Client: How does a helical binder cover a site where tyrosine rings sit among charged side chains and an exposed loop? My target is a PadR family transcriptional regulator, and my starting design is a 70-residue minibinder.

Target: MDRSPEPHDPQLLRGVLPMLILALLGERESYGYDLVERLRALGLAGLATGAVYPVLSRFERDGLLNSYTQKSQSGPARKYYLLTEQGQLARVDAAHRWRDLADVAERGLSPASQTSQQPTDRNKS

Starting binder: SNEEIEEKIEIVFRKMDKLEEILRRLRRLKRRAEENSEIARILQELIEIVKGKLNEGMNKAADLEAERNQ

Here is the predicted structure of the unmutated complex.
Amino acid sequence: MDRSPEPHDPQLLRGVLPMLILALLGERESYGYDLVERLRALGLAGLATGAVYPVLSRFERDGLLNSYTQKSQSGPARKYYLLTEQGQLARVDAAHRWRDLADVAERGLSPASQTSQQPTDRNKS
Amino acid sequence: SNEEIEEKIEIVFRKMDKLEEILRRLRRLKRRAEENSEIARILQELIEIVKGKLNEGMNKAADLEAERNQ
């Protein structure tokens, strides 16, 4: 039985989306709609294009992205985005900040871990 | 005004919704076409044209957003 993925909470998505955009652009450059499709393929199947363009605009204004236009034989020219040096630093920092926050969230969601103040699992290994 | 800019952005996204439906239909047709056939190549060219138009819509929305922040 095939089911559509559940929509993500808009507040959580808004918080994680900028990090994901930096991460994907760090792998390779993209034009805007390509990035939307890459994000959907990552697992955000219902992601609206309206969620992505403001982040791209802000990042370019802030100097995290450069862009260039490439002509296409099969349609309008496309504006490609790539990370600047500052964008690469922001990508790494955003990933670290996410991992730190994710660790906090996991500890909070694990009540047994909350009541234990010793790393007992490490003593067993 | 922000209300005028939001209205223009809404128009852009309504057009993009139609283009995304066309893209879904083109991809469905391409999946049924023989791999490496002339028809598959033509469908891929059309897919790229539609993706370019979707990207153009995103660029327009981003430009309108920047105008609002002036």
């Amino acid at each position: 039985m095939d089911r559509s993925p559940e929509p993500h909470d808009p507040q959580l998505l808004r918080g994680v989306l900028p990090m994901l955009i930096l991460a994907l652009l760090g792998e390779r450059e993209s034009y805007g709609y390509d990035l939307v499709e890459r994000l959907r393929a990552l697992g955000l199947a219902g992601l609206a294009t309206g969620a992505v363009y403001p982040v791209l605009s802000r990042f370019e204004r802030d100097g995290l992205l450069n862009s260039y236009t490439q002509k296409s034989q099969s349609g309008p020219a496309r504006k490609y985005y790539l990370l600047t040096e500052q964008g690469q630093l922001a990508r790494v920092d955003a990933a670290h900040r996410w991992r730190d926050l994710a660790d906090v969230a996991e500890r909070g969601l694990s009540p047994a871990s909350q009541t234990s103040q010793q790393p007992t699992d490490r003593n067993k290994s | 005004s922000n209300e005028e800019i939001e209205e223009k952005i809404e128009i852009v996204f309504r057009k993009m919704d139609k283009l995304e439906e066309i893209l879904r239909r083109l991809r469905r047709l391409k999946r049924r076409a023989e791999e490496n056939s002339e028809i598959a190549r033509i469908l891929q060219e059309l897919i790229e044209i539609v993706k370019g138009k979707l990207n153009e819509g995103m660029n327009k929305a981003a430009d309108l957003e920047a105008e609002r922040n002036q």

Consultant: It has to pack against the rings while leaving polar groups with partners or water. Here the binder's first helix meets target Tyr33, Glu37, Arg40, Thr49 and Tyr53. Its second helix shares those tyrosines and reaches the target's Ser74 loop and nearby Arg78. All the structures and binding effects we discuss are computed, not measured.

Client: Does p.Leu23Phe/p.Glu48Met help or hurt?

Consultant: It is predicted to hurt badly. In the first helix, binder Leu23 rests against target Tyr33, whereas phenylalanine only grazes Tyr33 and Glu37. In the second, binder Glu48 makes a salt bridge and a backbone hydrogen bond with target Arg78, and uncharged methionine keeps neither. Either loss could matter, despite a new salt bridge from binder Lys51 to target Glu37. The starting design remains our reference.

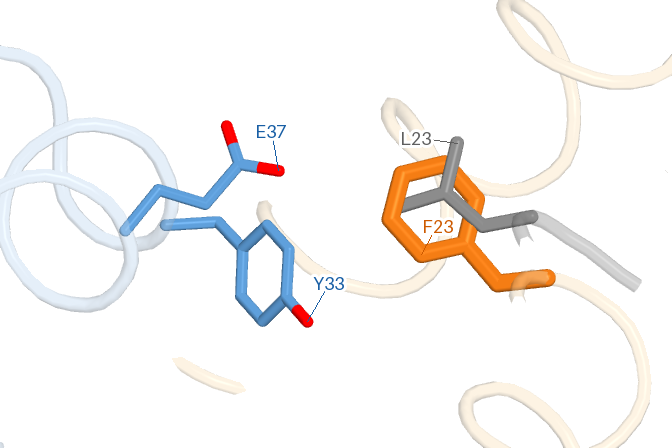
The p.Leu23Phe edit beside target Tyr33 and Glu37, with the old side chain gray, the new one orange and target residues blue. These views use one predicted model apiece and draw its polar contacts as dashes; only those that persist from model to model count as bonds in the text.

Client: What consequence does p.Leu54Ala/p.Asn59Arg have for binding?

Consultant: Predicted binding becomes much weaker. Both sit in the second helix, where Leu54 lies against target Tyr33 and Asn59 skims target Lys79 and Tyr81. The variant has no reliable placement. Lost ring packing or a positive charge near Lys79 might be responsible, but this step cannot separate them.

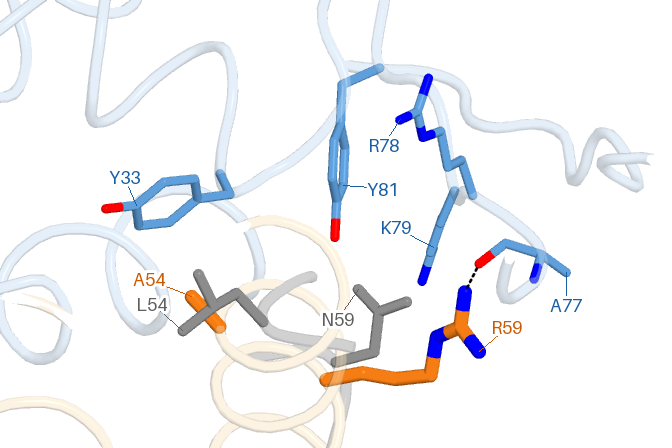
The p.Leu54Ala/p.Asn59Arg edits with target Tyr33, Lys79 and Tyr81.

Client: How does predicted affinity change with p.Met16Ile?

Consultant: It holds about steady. Either side chain packs against target Thr49 from the first helix, suggesting that this spot accepts both flexible and branched nonpolar shapes. The reference keeps methionine.

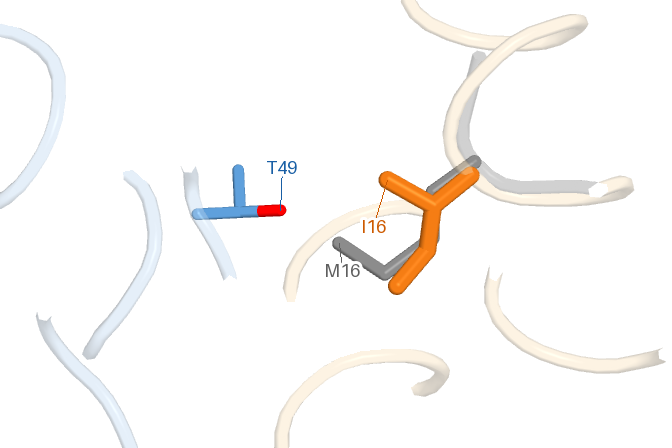
The p.Met16Ile edit beside target Thr49.

Client: Would you expect p.Glu10Arg to loosen the binder's hold?

Consultant: No, the modelled hold is essentially unchanged. This first-helix position has no lasting contact with the target before or after, which probably explains why reversing its charge matters so little. The edit is not kept.

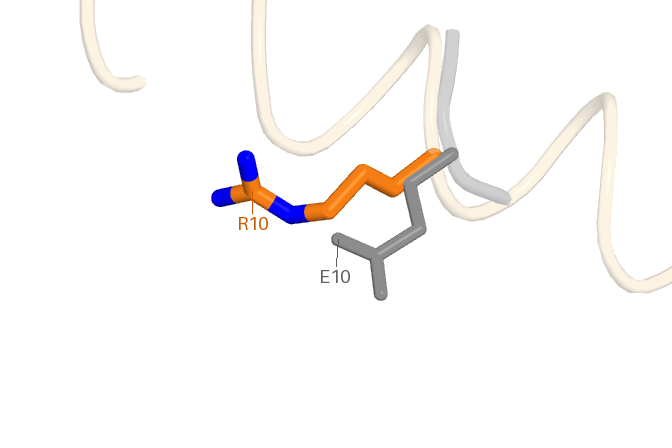
The p.Glu10Arg edit, with no target residue close enough to draw.

Client: Is p.Glu45Arg a help or a hindrance?

Consultant: A hindrance, by prediction, so Glu45 stays. Both side chains merely brush target Ser74 from the second helix, and binder Lys51 gains a salt bridge to target Glu37. These contacts do not explain the decline.

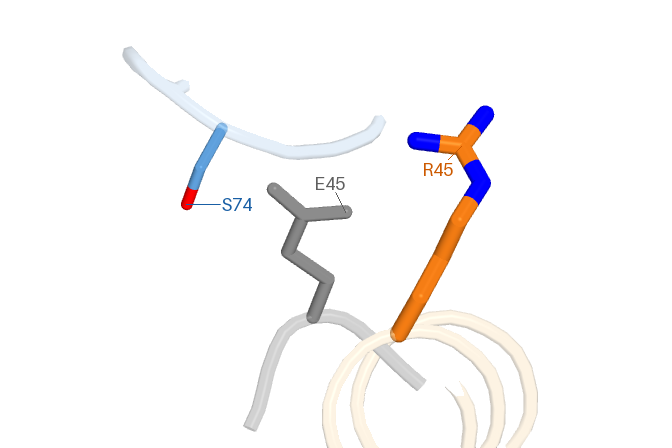
The p.Glu45Arg edit beside target Ser74.

Client: What does p.Glu20Asp/p.Met58Gly do to binding?

Consultant: Computed binding stays about the same. In the first helix, the shorter aspartate preserves Glu20's hydrogen bond to target Tyr33 and salt bridge to Arg40. In the second, Met58 nestles among target Gly32, Tyr33, Val36, Thr49, Val52 and Tyr53, while glycine hardly reaches Tyr53.

The binder shifts: its Met16 moves from target Thr49 to Tyr53, its Asp17 hydrogen-bonds to Thr49, and its Glu48 releases Arg78. The rearrangement may offset the lost packing. Neither edit carries forward.

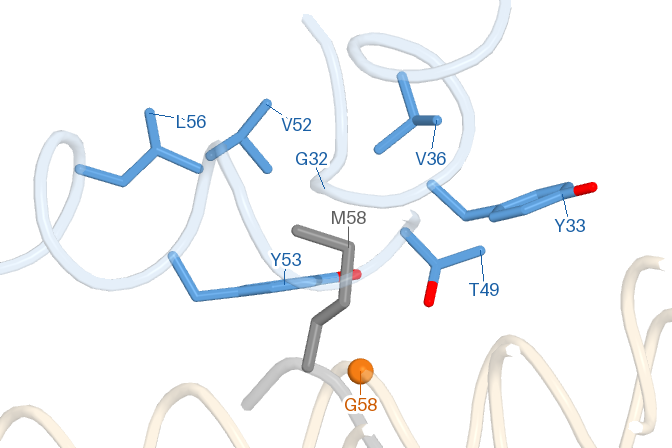
The p.Met58Gly edit among target Gly32, Tyr33, Val36, Thr49, Val52 and Tyr53.

Client: Describe the change in predicted affinity from p.Asn55Arg.

Consultant: It falls sharply. Binder Asn55, in the second helix, leans on target Tyr31 and hydrogen-bonds to the backbone of Gly32 and Tyr33. With arginine, no dependable bound arrangement emerges. A short amide suits close approach to a backbone, and a long, charged side chain probably fits poorly there.

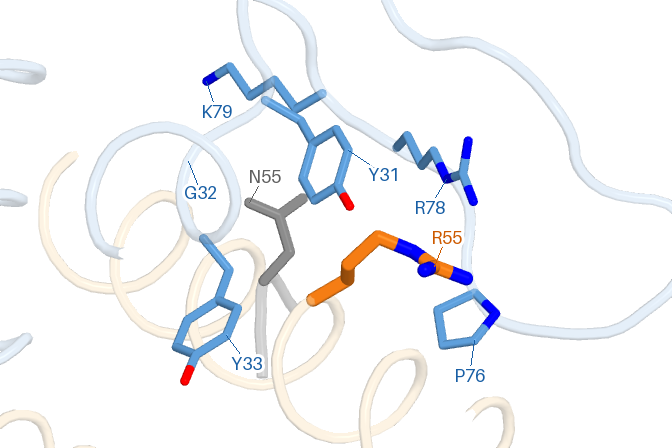
The p.Asn55Arg edit near target Tyr31, Gly32, Tyr33 and Arg78.

Client: Would p.Leu54Val/p.Ala62Leu loosen the hold?

Consultant: Yes, the predicted hold loosens. Binder Val54 still touches target Tyr33. Farther along the second helix, Leu62 presses against target Tyr53 and Ser57, which alanine only skims, while binder Met58 loses contact with target Thr49. The extra bulk may disturb neighbouring packing, although the shorter valine could equally be responsible.

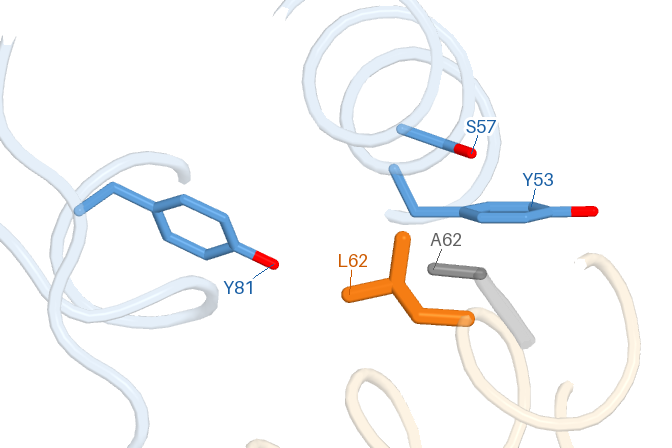
The p.Ala62Leu edit with target Tyr53, Ser57 and Tyr81.

Client: Does p.Asn69Trp help or hurt?

Consultant: It hurts greatly in the prediction. Asn69, at the end of the binder's second helix, has no stable target contact, while tryptophan lies against target Arg61. Aromatic rings often pair well with arginine, so the contacts leave this loss unexplained. An added contact need not improve a design.

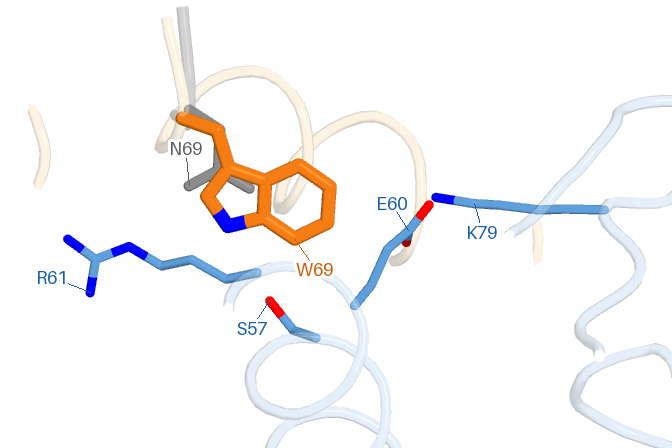
The p.Asn69Trp edit near target Ser57, Glu60, Arg61 and Lys79, with the old binder laid onto the new pose.

Client: What follows for binding from p.Asn55Ile?

Consultant: Little change is predicted. Isoleucine gives up asparagine's hydrogen bonds to the target backbone but packs against Tyr31, Pro76 and Arg78. The binder repositions, its Asn59 gaining a hydrogen bond to the backbone of target Ala77, while its Leu23 leaves Tyr33 and its Glu48 leaves Arg78. This looks like an even trade, and the starting design is still the reference.

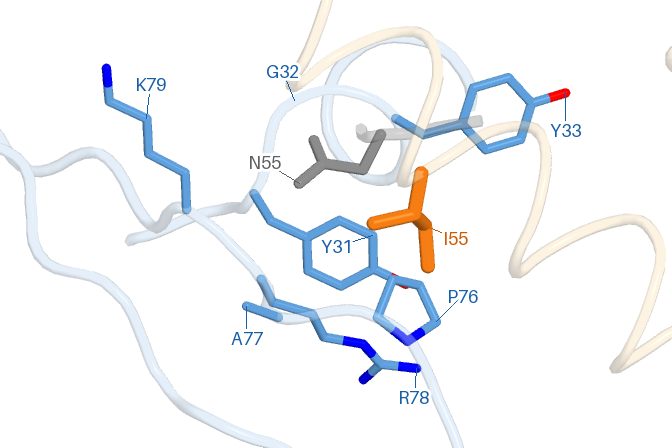
The p.Asn55Ile edit near target Tyr31, Pro76, Ala77 and Arg78.

Client: What happens to predicted affinity with p.Phe13Glu?

Consultant: It rises. Binder Phe13, in the first helix, packs against target Thr49, Gly50 and Tyr53. Glutamate keeps only the Tyr53 packing but adds a hydrogen bond to that residue. Tyrosine offers a hydroxyl as well as a ring, and a polar partner seems to suit it here. This design becomes the reference.

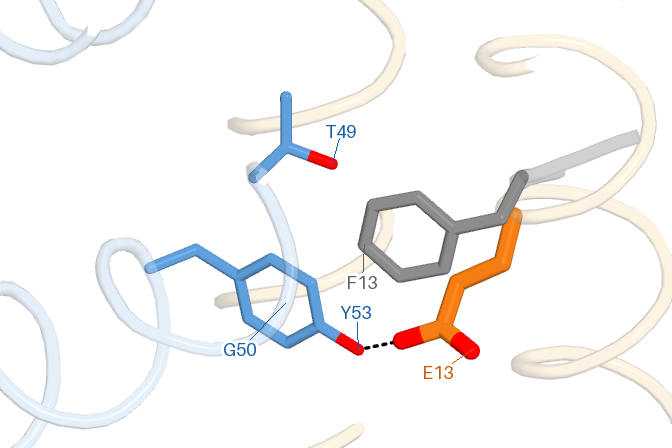
The p.Phe13Glu edit beside target Thr49, Gly50 and Tyr53.

Client: Would you expect p.Ala62Gly/p.Glu65Val to loosen its grip?

Consultant: No, the modelled grip tightens. Binder position 62 has a backbone hydrogen bond with target Ser57 as either alanine or glycine. A turn along the second helix, Glu65 rests on target Pro54 in the reference, whereas valine settles against Tyr53. Nonpolar packing on that ring may help, and glycine may leave more room, but neither edit is tested alone. Both join Glu13 in the new reference.

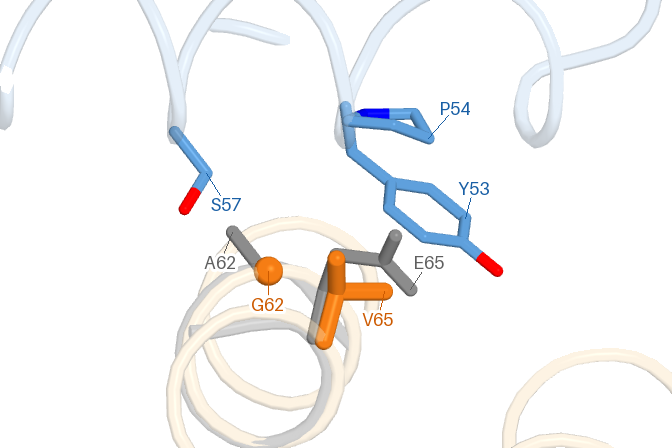
The p.Ala62Gly/p.Glu65Val edits with target Tyr53, Pro54 and Ser57.

Client: Does p.Met58Leu/p.Gly62Arg help or harm that design?

Consultant: It is predicted to harm it severely. The reference has binder Met58 tucked between target Tyr33, Tyr53 and their neighbours, and Gly62 against target Ser57. The variant cannot be placed with confidence. Branched leucine may fit the hollow poorly, or arginine may crowd the surface near Ser57. Both edits are dropped.

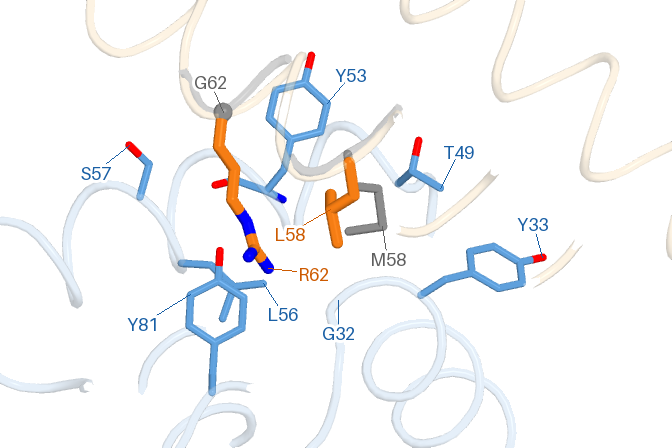
The p.Met58Leu/p.Gly62Arg edits near target Tyr33, Tyr53 and Ser57, with the variant laid onto the earlier design's pose.

Client: What consequence does p.Glu48Val/p.Glu56Thr have?

Consultant: Predicted binding becomes weaker. Valine cannot form binder Glu48's salt bridge to target Arg78, and the backbone hydrogen bond goes too. Also in the second helix, threonine loses Glu56's packing against target Pro76. Both replacements are shorter and uncharged, and either could slacken the hold around the loop. The glutamates stay.

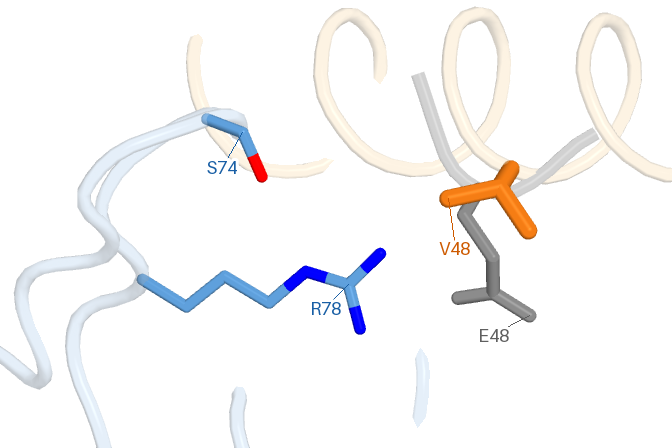
The p.Glu48Val edit beside target Ser74 and Arg78.

Client: How does predicted affinity respond to p.Leu54Gln/p.Asn55Tyr?

Consultant: It drops steeply. In the reference, binder Leu54 covers target Tyr33, while Asn55 touches Tyr31 and hydrogen-bonds to the Gly32 backbone. The variant has no trustworthy pose, so its contacts are unknown. A polar glutamine against the ring and a bulky tyrosine near the backbone are both plausible causes.

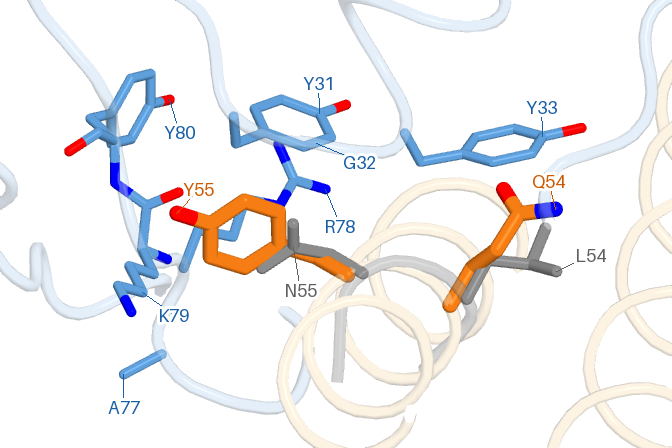
The p.Leu54Gln/p.Asn55Tyr edits near target Tyr31, Gly32 and Tyr33, with the variant laid onto the earlier design's pose.

Client: Would p.Arg27Lys loosen the hold?

Consultant: No, the expected hold is much the same. Lysine preserves the salt bridge from the binder's first helix to target Glu37, suggesting that either positive side chain serves. The reference keeps arginine.

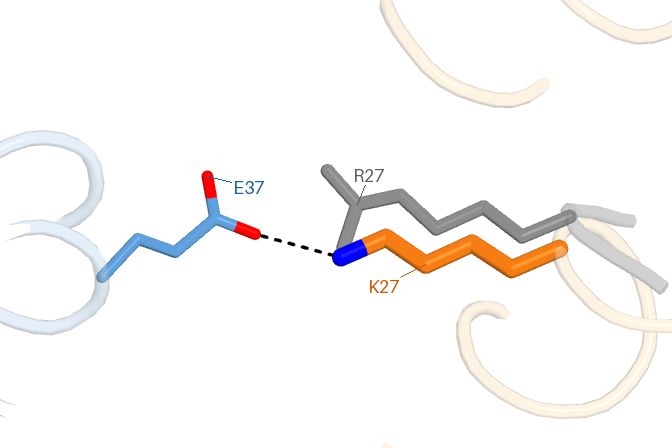
The p.Arg27Lys edit beside target Glu37.

Client: Which design comes out best overall?

Consultant: The one carrying p.Phe13Glu/p.Ala62Gly/p.Glu65Val. It is predicted to bind far better than the start, and its interface is modelled with confidence.

Final binder: SNEEIEEKIEIVERKMDKLEEILRRLRRLKRRAEENSEIARILQELIEIVKGKLNEGMNKAGDLVAERNQ

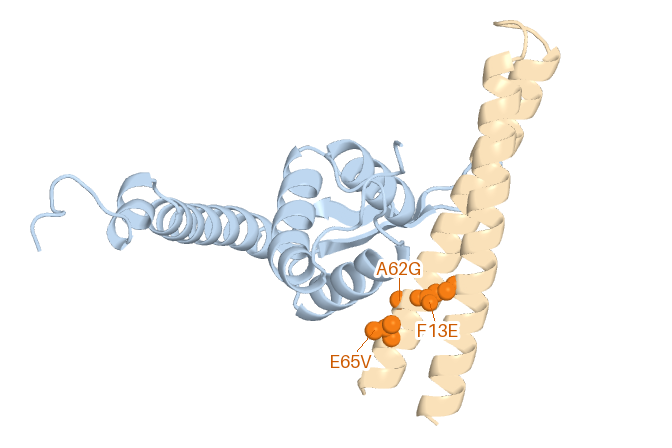
The whole final complex, with the target pale blue, the binder pale orange and side chains that differ from the start as orange spheres.

Client: So what does this target want from a binder?

Consultant: The predictions favor both packing and hydrogen bonding at target Tyr33 and Tyr53. Binder Leu23 and Leu54 give Tyr33 nonpolar cover, while Glu20 supplies its hydrogen bond. Around Tyr53, they favor glutamate at binder position 13, a nonpolar side chain at 16, and Gly62 together with Val65. Binder Met58 fills the space between the rings, though glycine is tolerated alongside Asp20 in a shifted pose.

They also favor matched charges: an acid at binder position 20 for target Arg40, arginine or lysine at 27 for Glu37, and glutamate at 48 for Arg78, although shifted poses manage without that bridge. Binder position 55 suits a modest side chain, either asparagine for hydrogen bonding or isoleucine for packing.

The clearest things to avoid in the binder are arginine at 55 and tryptophan at 69, with a smaller predicted penalty for arginine at 45. Replacing Leu54 or Glu48, or adding bulk at 62, also accompanies weaker predicted binding, but those warnings rest on paired edits.